# Side-chain substitutions in a minibinder against ribose 5-phosphate isomerase B

The target was bacterial ribose 5-phosphate isomerase B, an enzyme that interconverts ribose 5-phosphate and ribulose 5-phosphate.

Target sequence: MKTIAIGADDAAYAFRDAIVAYLNGLGINVADYSSDKRQGSTVYPDVAHAVAMSIKQGEHERGILICGTGIGMSIVANKVPGVRAAQCHDTFSAERARKSNNAQIITLGARVIGAELGKKNYSGVA

Starting minibinder, 63 residues: MRDIEAANRRARRRWRRKRRRGSVPDSTYDRILAIMVEDAGGDEDAAYDTAVTLLSIFRDFLQ

Here is the predicted structure of the unmutated complex.
Amino acid sequence: MKTIAIGADDAAYAFRDAIVAYLNGLGINVADYSSDKRQGSTVYPDVAHAVAMSIKQGEHERGILICGTGIGMSIVANKVPGVRAAQCHDTFSAERARKSNNAQIITLGARVIGAELGKKNYSGVA
Amino acid sequence: MRDIEAANRRARRRWRRKRRRGSVPDSTYDRILAIMVEDAGGDEDAAYDTAVTLLSIFRDFLQ
Repeated sequence: MKTIAIGADDAAYAFRDAIVAYLNGLGINVADYSSDKRQGSTVYPDVAHAVAMSIKQGEHERGILICGTGIGMSIVANKVPGVRAAQCHDTFSAERARKSNNAQIITLGARVIGAELGKKNYSGVA
Repeated sequence: MRDIEAANRRARRRWRRKRRRGSVPDSTYDRILAIMVEDAGGDEDAAYDTAVTLLSIFRDFLQ
């Protein structure tokens, strides 16, 4: 019944797989527009555009975009008229994207989440 | 070595509490953790924290 659009580039396939597993576990179907599902161009702007267009056209109500930082995908998705995308890396940002900005798409950076953990001086012992 | 085992027990308790709050099967949570542990190069504490963060974001986003 409820279907979520998802799109990841090659920096974020593990994150995509984890999110898909979670959504399927909730009984939510996923339409996957990620780079490894595409013929031809695999660059993140085409992934972001495909997800944003699917939402603009009414095929899906919510979308998730994941790349290395999430910044570029948010920029691309927001260029589609009528589509609102927000970069989110914590529960506060996700809540604000829903309540304050009515975002249909969240974007995530696989390196930002992982890099945030690494930037907590995990290398301080080296 | 005992510090590592204690950390794993704490992470498993956190994960169990998360599962009780979520609606997905236990095997789904186990699969998510395995994916994130591999992605983190075997760093189980980082993987658990990342997985919890991701699931919390999507719980709020999907309402």

The target's site combined a helical face, running from Ala14 through Phe15, Ile19 and Tyr22 to Leu26, with hydrophobic strand residues including Ile64, Ile106 and Leu108. A more polar region held His89, Asp90, Thr91, Glu95 and Arg98. The binder met this surface with its second and third helices and the loop preceding helix 2.

All structures and binding effects described here were predicted by computation, not measured. Each variant was made from, and compared with, the best design so far, called the incumbent.

## Ile35Met and Phe61Pro

Binder Ile35, in helix 2, lay against target Ala14, Asp17 and Ala18, while Phe61, in helix 3, contacted target Arg62, Arg98 and Gln104 through Ile106. With methionine and proline in their places, predicted affinity fell. The variant could not be positioned reliably. Proline removes the aromatic ring and tends to disrupt helices, making it the likelier cause, although the substitutions were not separated.

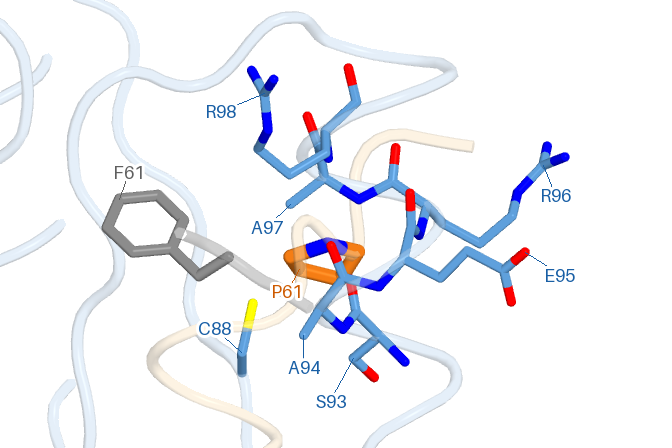
Phe61Pro is laid onto the earlier pose, with the old side chain gray, the new one orange and target residues, including Ala94 and Arg98, blue. These views use one predicted model apiece and draw its polar contacts as dashes; the discussion ignores those that don't recur across predictions.

## Leu55Glu

Leu55, in the binder's third helix, rested on target Tyr22. Glutamate left predicted binding essentially unchanged, and the incumbent stayed. The new side chain still met Tyr22, suggesting that its methylene groups could supply the contact while its charge faced solvent.

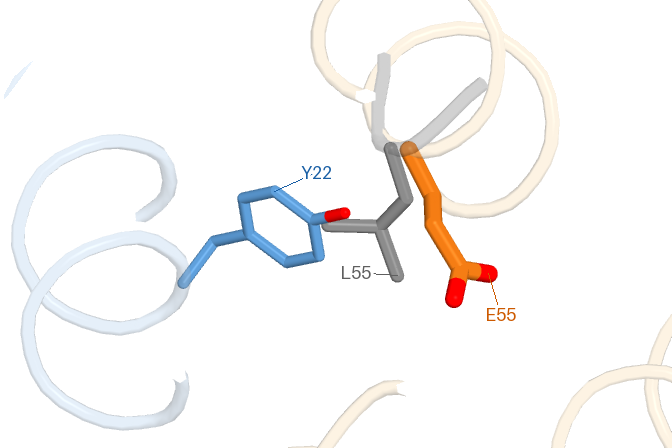
Leu55Glu is shown beside target Tyr22.

## Leu62Ile

Near the end of helix 3, binder Leu62 touched target Ile4 and Leu23. Exchanging it for isoleucine brought a predicted loss, with no dependable model of the complex. The two residues are isomers, so shape probably mattered: isoleucine branches nearer the backbone and may have fitted less easily.

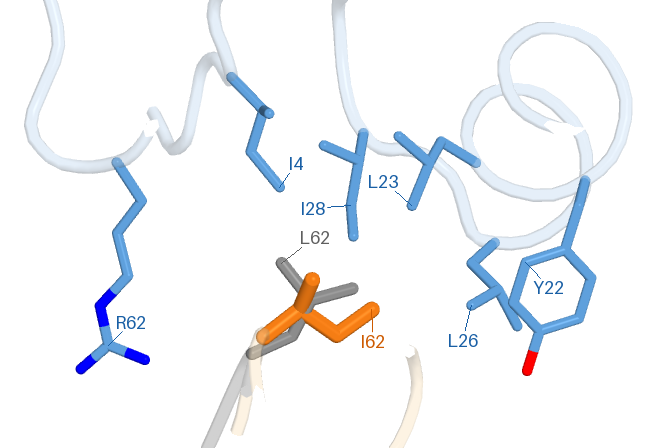
Leu62Ile appears with target residues including Ile4, Leu23 and Arg62.

## Leu54Val

Binder Leu54, also in helix 3, leaned on target Phe15. Predicted binding was reduced by valine, and the binder's placement became uncertain. Valine is shorter and less favorable in helices, so it may have fallen short of the ring or unsettled the backbone.

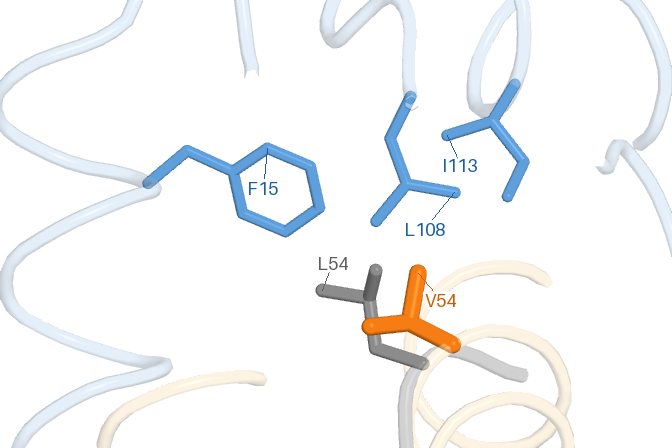
Leu54Val is drawn with target Phe15, Leu108 and Ile113.

## Ile57Asn and Phe61Met

In helix 3, binder Ile57 contacted target His89, Asp90 and Ala94, a turn away from Phe61 and its patch around target Ile106. Predicted affinity dropped when they became asparagine and methionine. No trustworthy arrangement emerged. Reduced hydrophobic packing is a plausible reason, but either substitution could have been responsible.

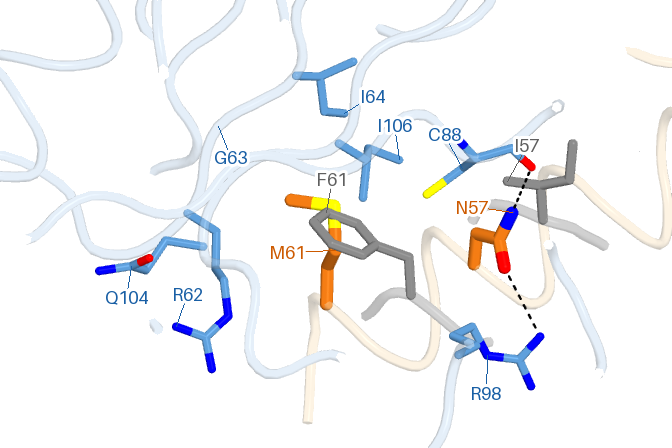
Ile57Asn and Phe61Met are shown among target residues including Arg62, Arg98 and Ile106.

## Ile35Thr and Ser56Arg

Threonine replaced binder Ile35, which covered target Ala14, Asp17 and Ala18, and arginine replaced Ser56, which grazed target Thr91 from helix 3. The result was a predicted loss, and the new contacts could not be assigned. Threonine might have covered the alanines poorly, or the bulky arginine might have crowded its surroundings.

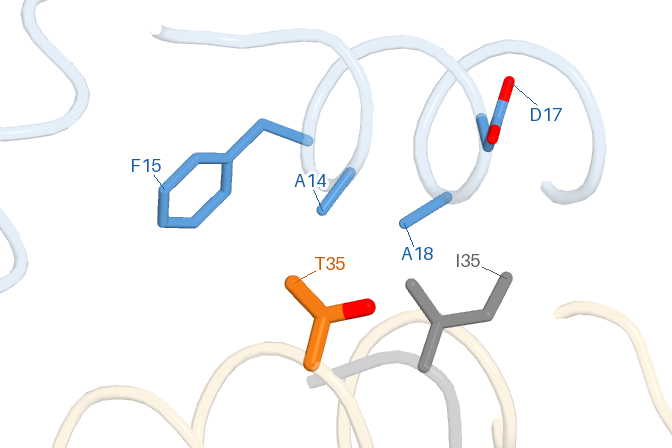
Ile35Thr appears alongside target Ala14, Phe15, Asp17 and Ala18.

## Ile57Phe

Binder Ile57, next to target His89, Asp90 and Ala94, was enlarged to phenylalanine. Predicted affinity held about level, so the starting design remained the incumbent. The binder adopted a different pose, however, with the ring against target Ala94, Ala97, Arg98 and Ala103 through Ile106. It apparently accommodated the bulk by moving, a reminder that similar outcomes can conceal different interfaces.

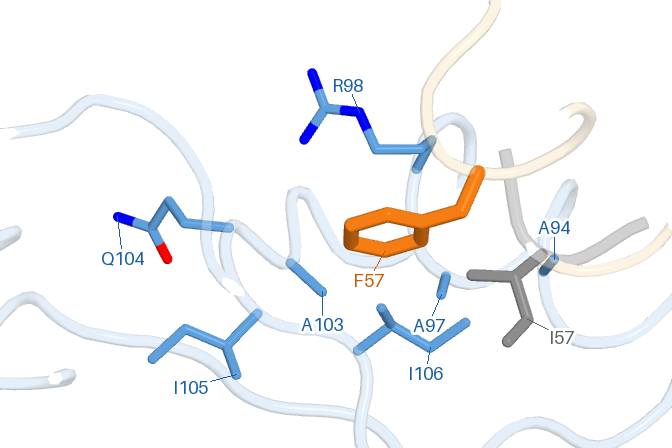
Ile57Phe is shown with the old binder laid onto the new pose, near target Ala94, Arg98 and Ile106.

## Asp49Thr

Asp49 sat in the binder's third helix without any persistent target contact. Threonine produced a large predicted gain, and this variant became the incumbent.

Thr49 made no lasting contact either. Elsewhere, binder Phe61 reached target Gly63, binder Phe58 left target Tyr22, and binder Asp60 settled against the like-charged target Glu95. These mixed changes do not explain the gain. Removing a charge may have acted indirectly, through the binder's fold or overall electrostatics.

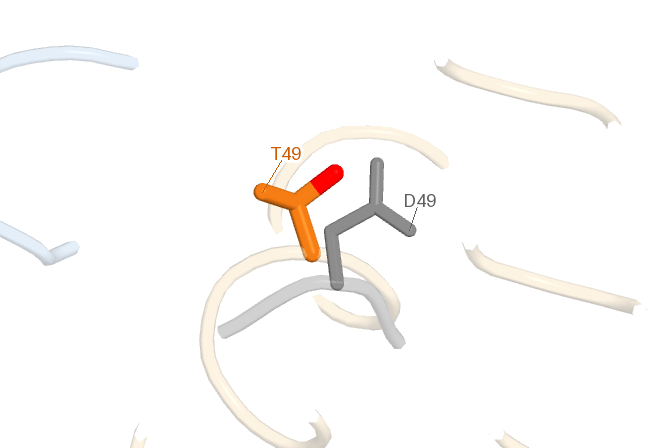
Asp49Thr is shown with no target residue close enough to draw.

## Ile32Val and Ile35Gln

On helix 2, binder Ile32 met target Tyr22, and Ile35 met target Ala14, Asp17 and Ala18. Predicted affinity fell sharply with valine and glutamine.

Val32 only brushed target Ala18 and Tyr22, while Gln35 lay on target Ala14, Phe15 and Ala18. Although some contacts appeared elsewhere, binder Met36 and Asp39 lost target Ala14, and binder Thr50 lost target Phe15. Together, the smaller and more polar side chains seem to have loosened the fit along the target helix.

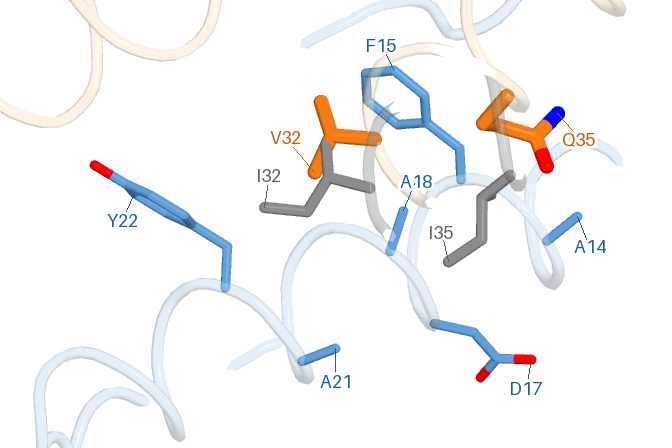
Ile32Val and Ile35Gln are drawn with target residues including Ala14, Ala18 and Tyr22.

## Gln63Gly

The binder's last residue, Gln63, made only glancing contact with target Arg62. Glycine made no appreciable difference to predicted binding and was not kept. It had no stable target partner, suggesting that the terminal side chain had contributed little.

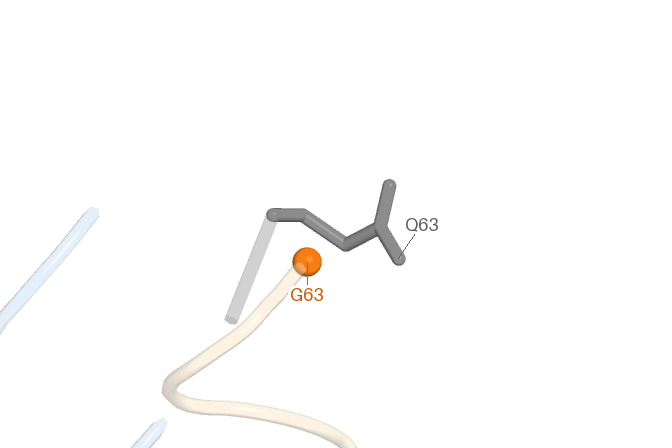
Gln63Gly appears without any target residue in drawing range.

## Tyr29Lys

Binder Tyr29, in helix 2, lightly touched target Tyr22. Substituting lysine caused a large predicted loss and left no reliable bound structure. So faint a contact does not account for this. The ring may have supported the binder's own fold, or another positive charge may have been unfavorable in an arginine-rich protein.

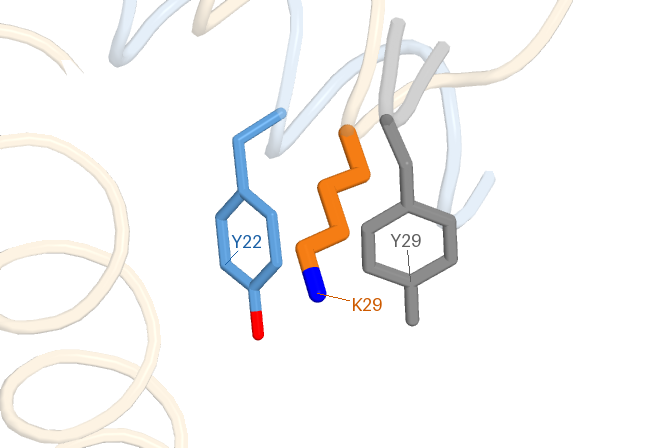
Tyr29Lys is shown near target Tyr22.

## Ile32Met and Asp43Phe

Binder Ile32, against target Tyr22, became methionine, and Asp43, a loop residue with no regular target contact, became phenylalanine. Predicted binding was reduced. Met32 nevertheless retained Tyr22, and Phe43 found target Tyr122, while binder Phe61 lost target Ile64. The new contact may not have offset poorer packing elsewhere, though neither substitution was tested alone.

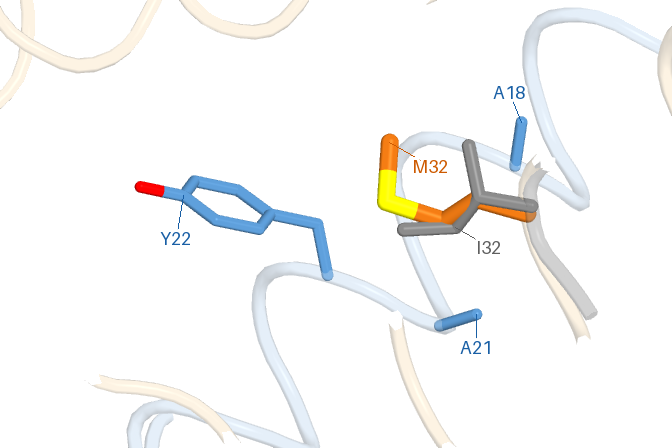
Ile32Met is drawn beside target Ala18, Ala21 and Tyr22.

## Asp39Thr

Asp39, late in the binder's second helix, rested against target Ala14. With threonine, predicted affinity was about the same, and the incumbent stood. Thr39 merely skimmed target Ala14 and Phe15, and binder Met36 lost Ala14, so this edge of the interface appeared to tolerate some loosening.

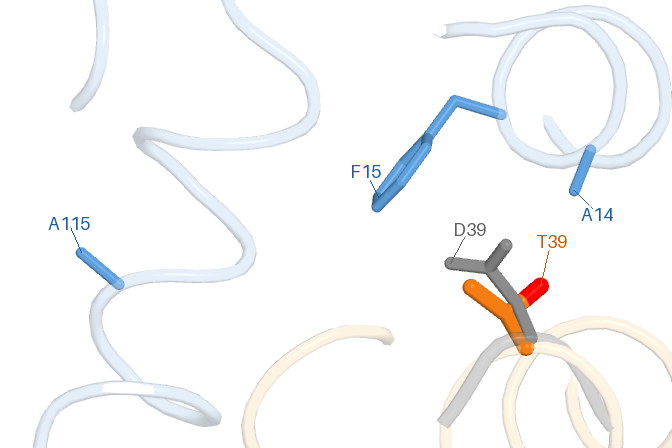
Asp39Thr appears with target Ala14, Phe15 and Ala115.

## Phe58Val

From helix 3, binder Phe58 projected among target Ile19, Ile64, Ile106 and Leu108. Predicted affinity rose greatly with valine, which joined Thr49 in the new incumbent.

Val58 contacted target Ile19, Tyr22 and Ile64. Binder Leu62 gained a backbone hydrogen bond to target Arg62, and binder Asp60 moved from target Glu95 to Thr91. The smaller side chain probably let the helix seat better. Relief of charge repulsion seems insufficient by itself, since Gln63Gly had also separated those acidic groups without benefit.

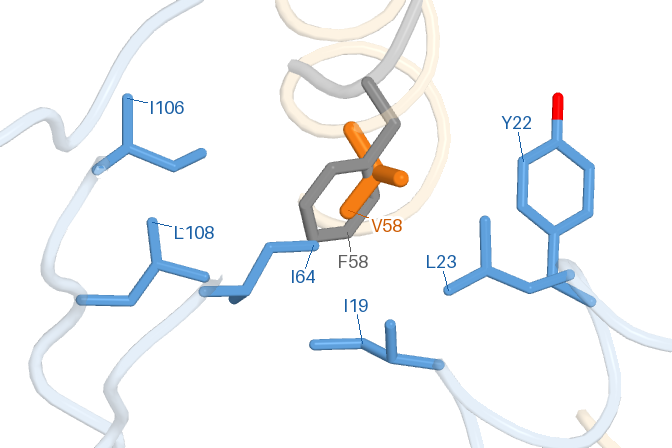
Phe58Val is shown among target residues including Ile19, Tyr22 and Ile64.

## Pro25Val

Binder Pro25, in the loop before helix 2, just reached target Gly25. Valine led to a predicted loss. It kept no consistent target contact, and despite some gains elsewhere, binder Ile35, Phe61 and Leu62 lost target Ala18, Gly63 and Leu23, respectively. Proline's rigidity may have helped the loop position the helices.

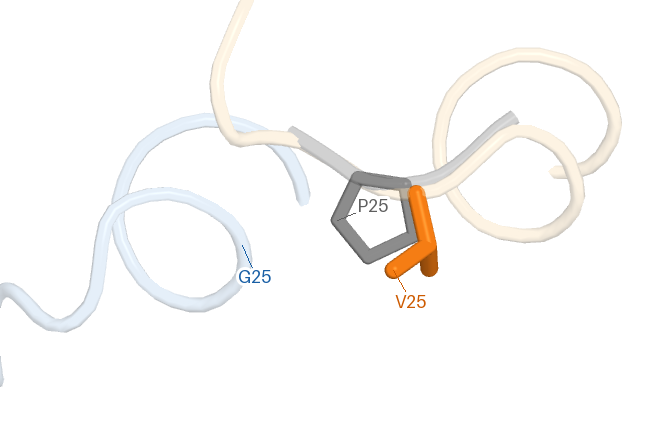
Pro25Val is drawn next to target Gly25.

## Ser23Leu and Asp60Ala

Ser23, in the same binder loop, grazed target Gly25 and Leu26, while Asp60, in helix 3, lay on target Thr91. Leucine and alanine together improved predicted binding, and both were carried forward.

The binder's Leu23 lightly touched target Tyr22, Gly25 and Leu26, and Ala60 retained Thr91, although binder Gln63 lost a backbone hydrogen bond to target Arg62. Leucine may have added nonpolar coverage, and alanine may have steadied the helix while removing a charge near an acidic region. Their separate contributions remained unknown.

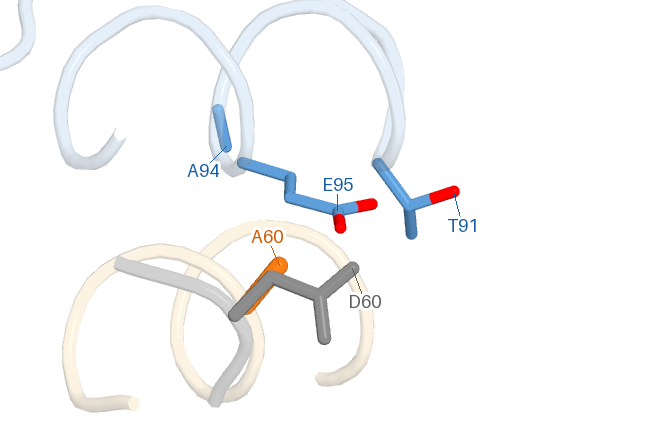
Asp60Ala appears with target Thr91, Ala94 and Glu95.

## The final design

The best design overall carried Ser23Leu, Asp49Thr, Phe58Val and Asp60Ala. It showed a large predicted gain over the start, and its interface was modelled with confidence.

Final sequence: MRDIEAANRRARRRWRRKRRRGLVPDSTYDRILAIMVEDAGGDEDAAYTTAVTLLSIVRAFLQ

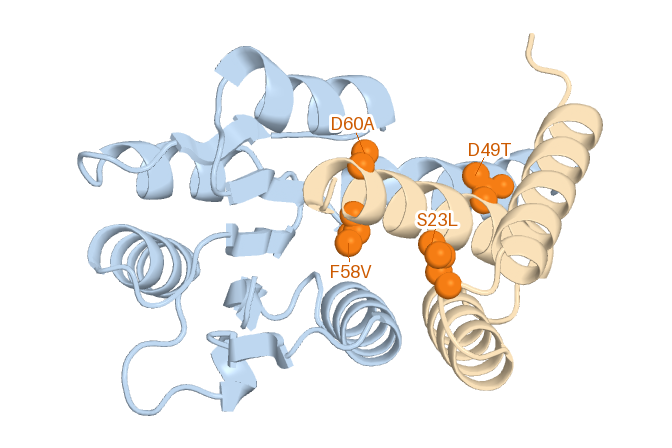
The whole final complex shows the target in pale blue and the binder in pale orange, with side chains that differ from the start as orange spheres.

## What this target wants from a binder

The predictions favored a broad hydrophobic face. Binder Val24, Ile32, Ile35 and Met36 followed the target helix from Leu26 back to Ala14, while binder Thr50 and Leu54 covered target Phe15. Further along helix 3, Ile57, Val58 and Phe61 engaged the target's strands, and Phe61 and Leu62 made backbone hydrogen bonds to target Arg62.

Shape mattered within that face. Predicted binding favored leucine over valine at binder position 54, leucine over isoleucine at 62, and compact valine over phenylalanine at 58. Isoleucines at 32 and 35 and phenylalanine at 61 looked worth keeping, although that evidence came from paired substitutions. Around the face, the predictions preferred threonine to aspartate at 49, and leucine at 23 together with alanine at 60. Positions 39, 55 and 63 tolerated the replacements tried.

The predictions argued against replacing binder Tyr29 with lysine or Pro25 with valine, even though both made little target contact. More tentatively, they favored keeping proline out of helix 3 and polar side chains out of binder positions 35 and 57.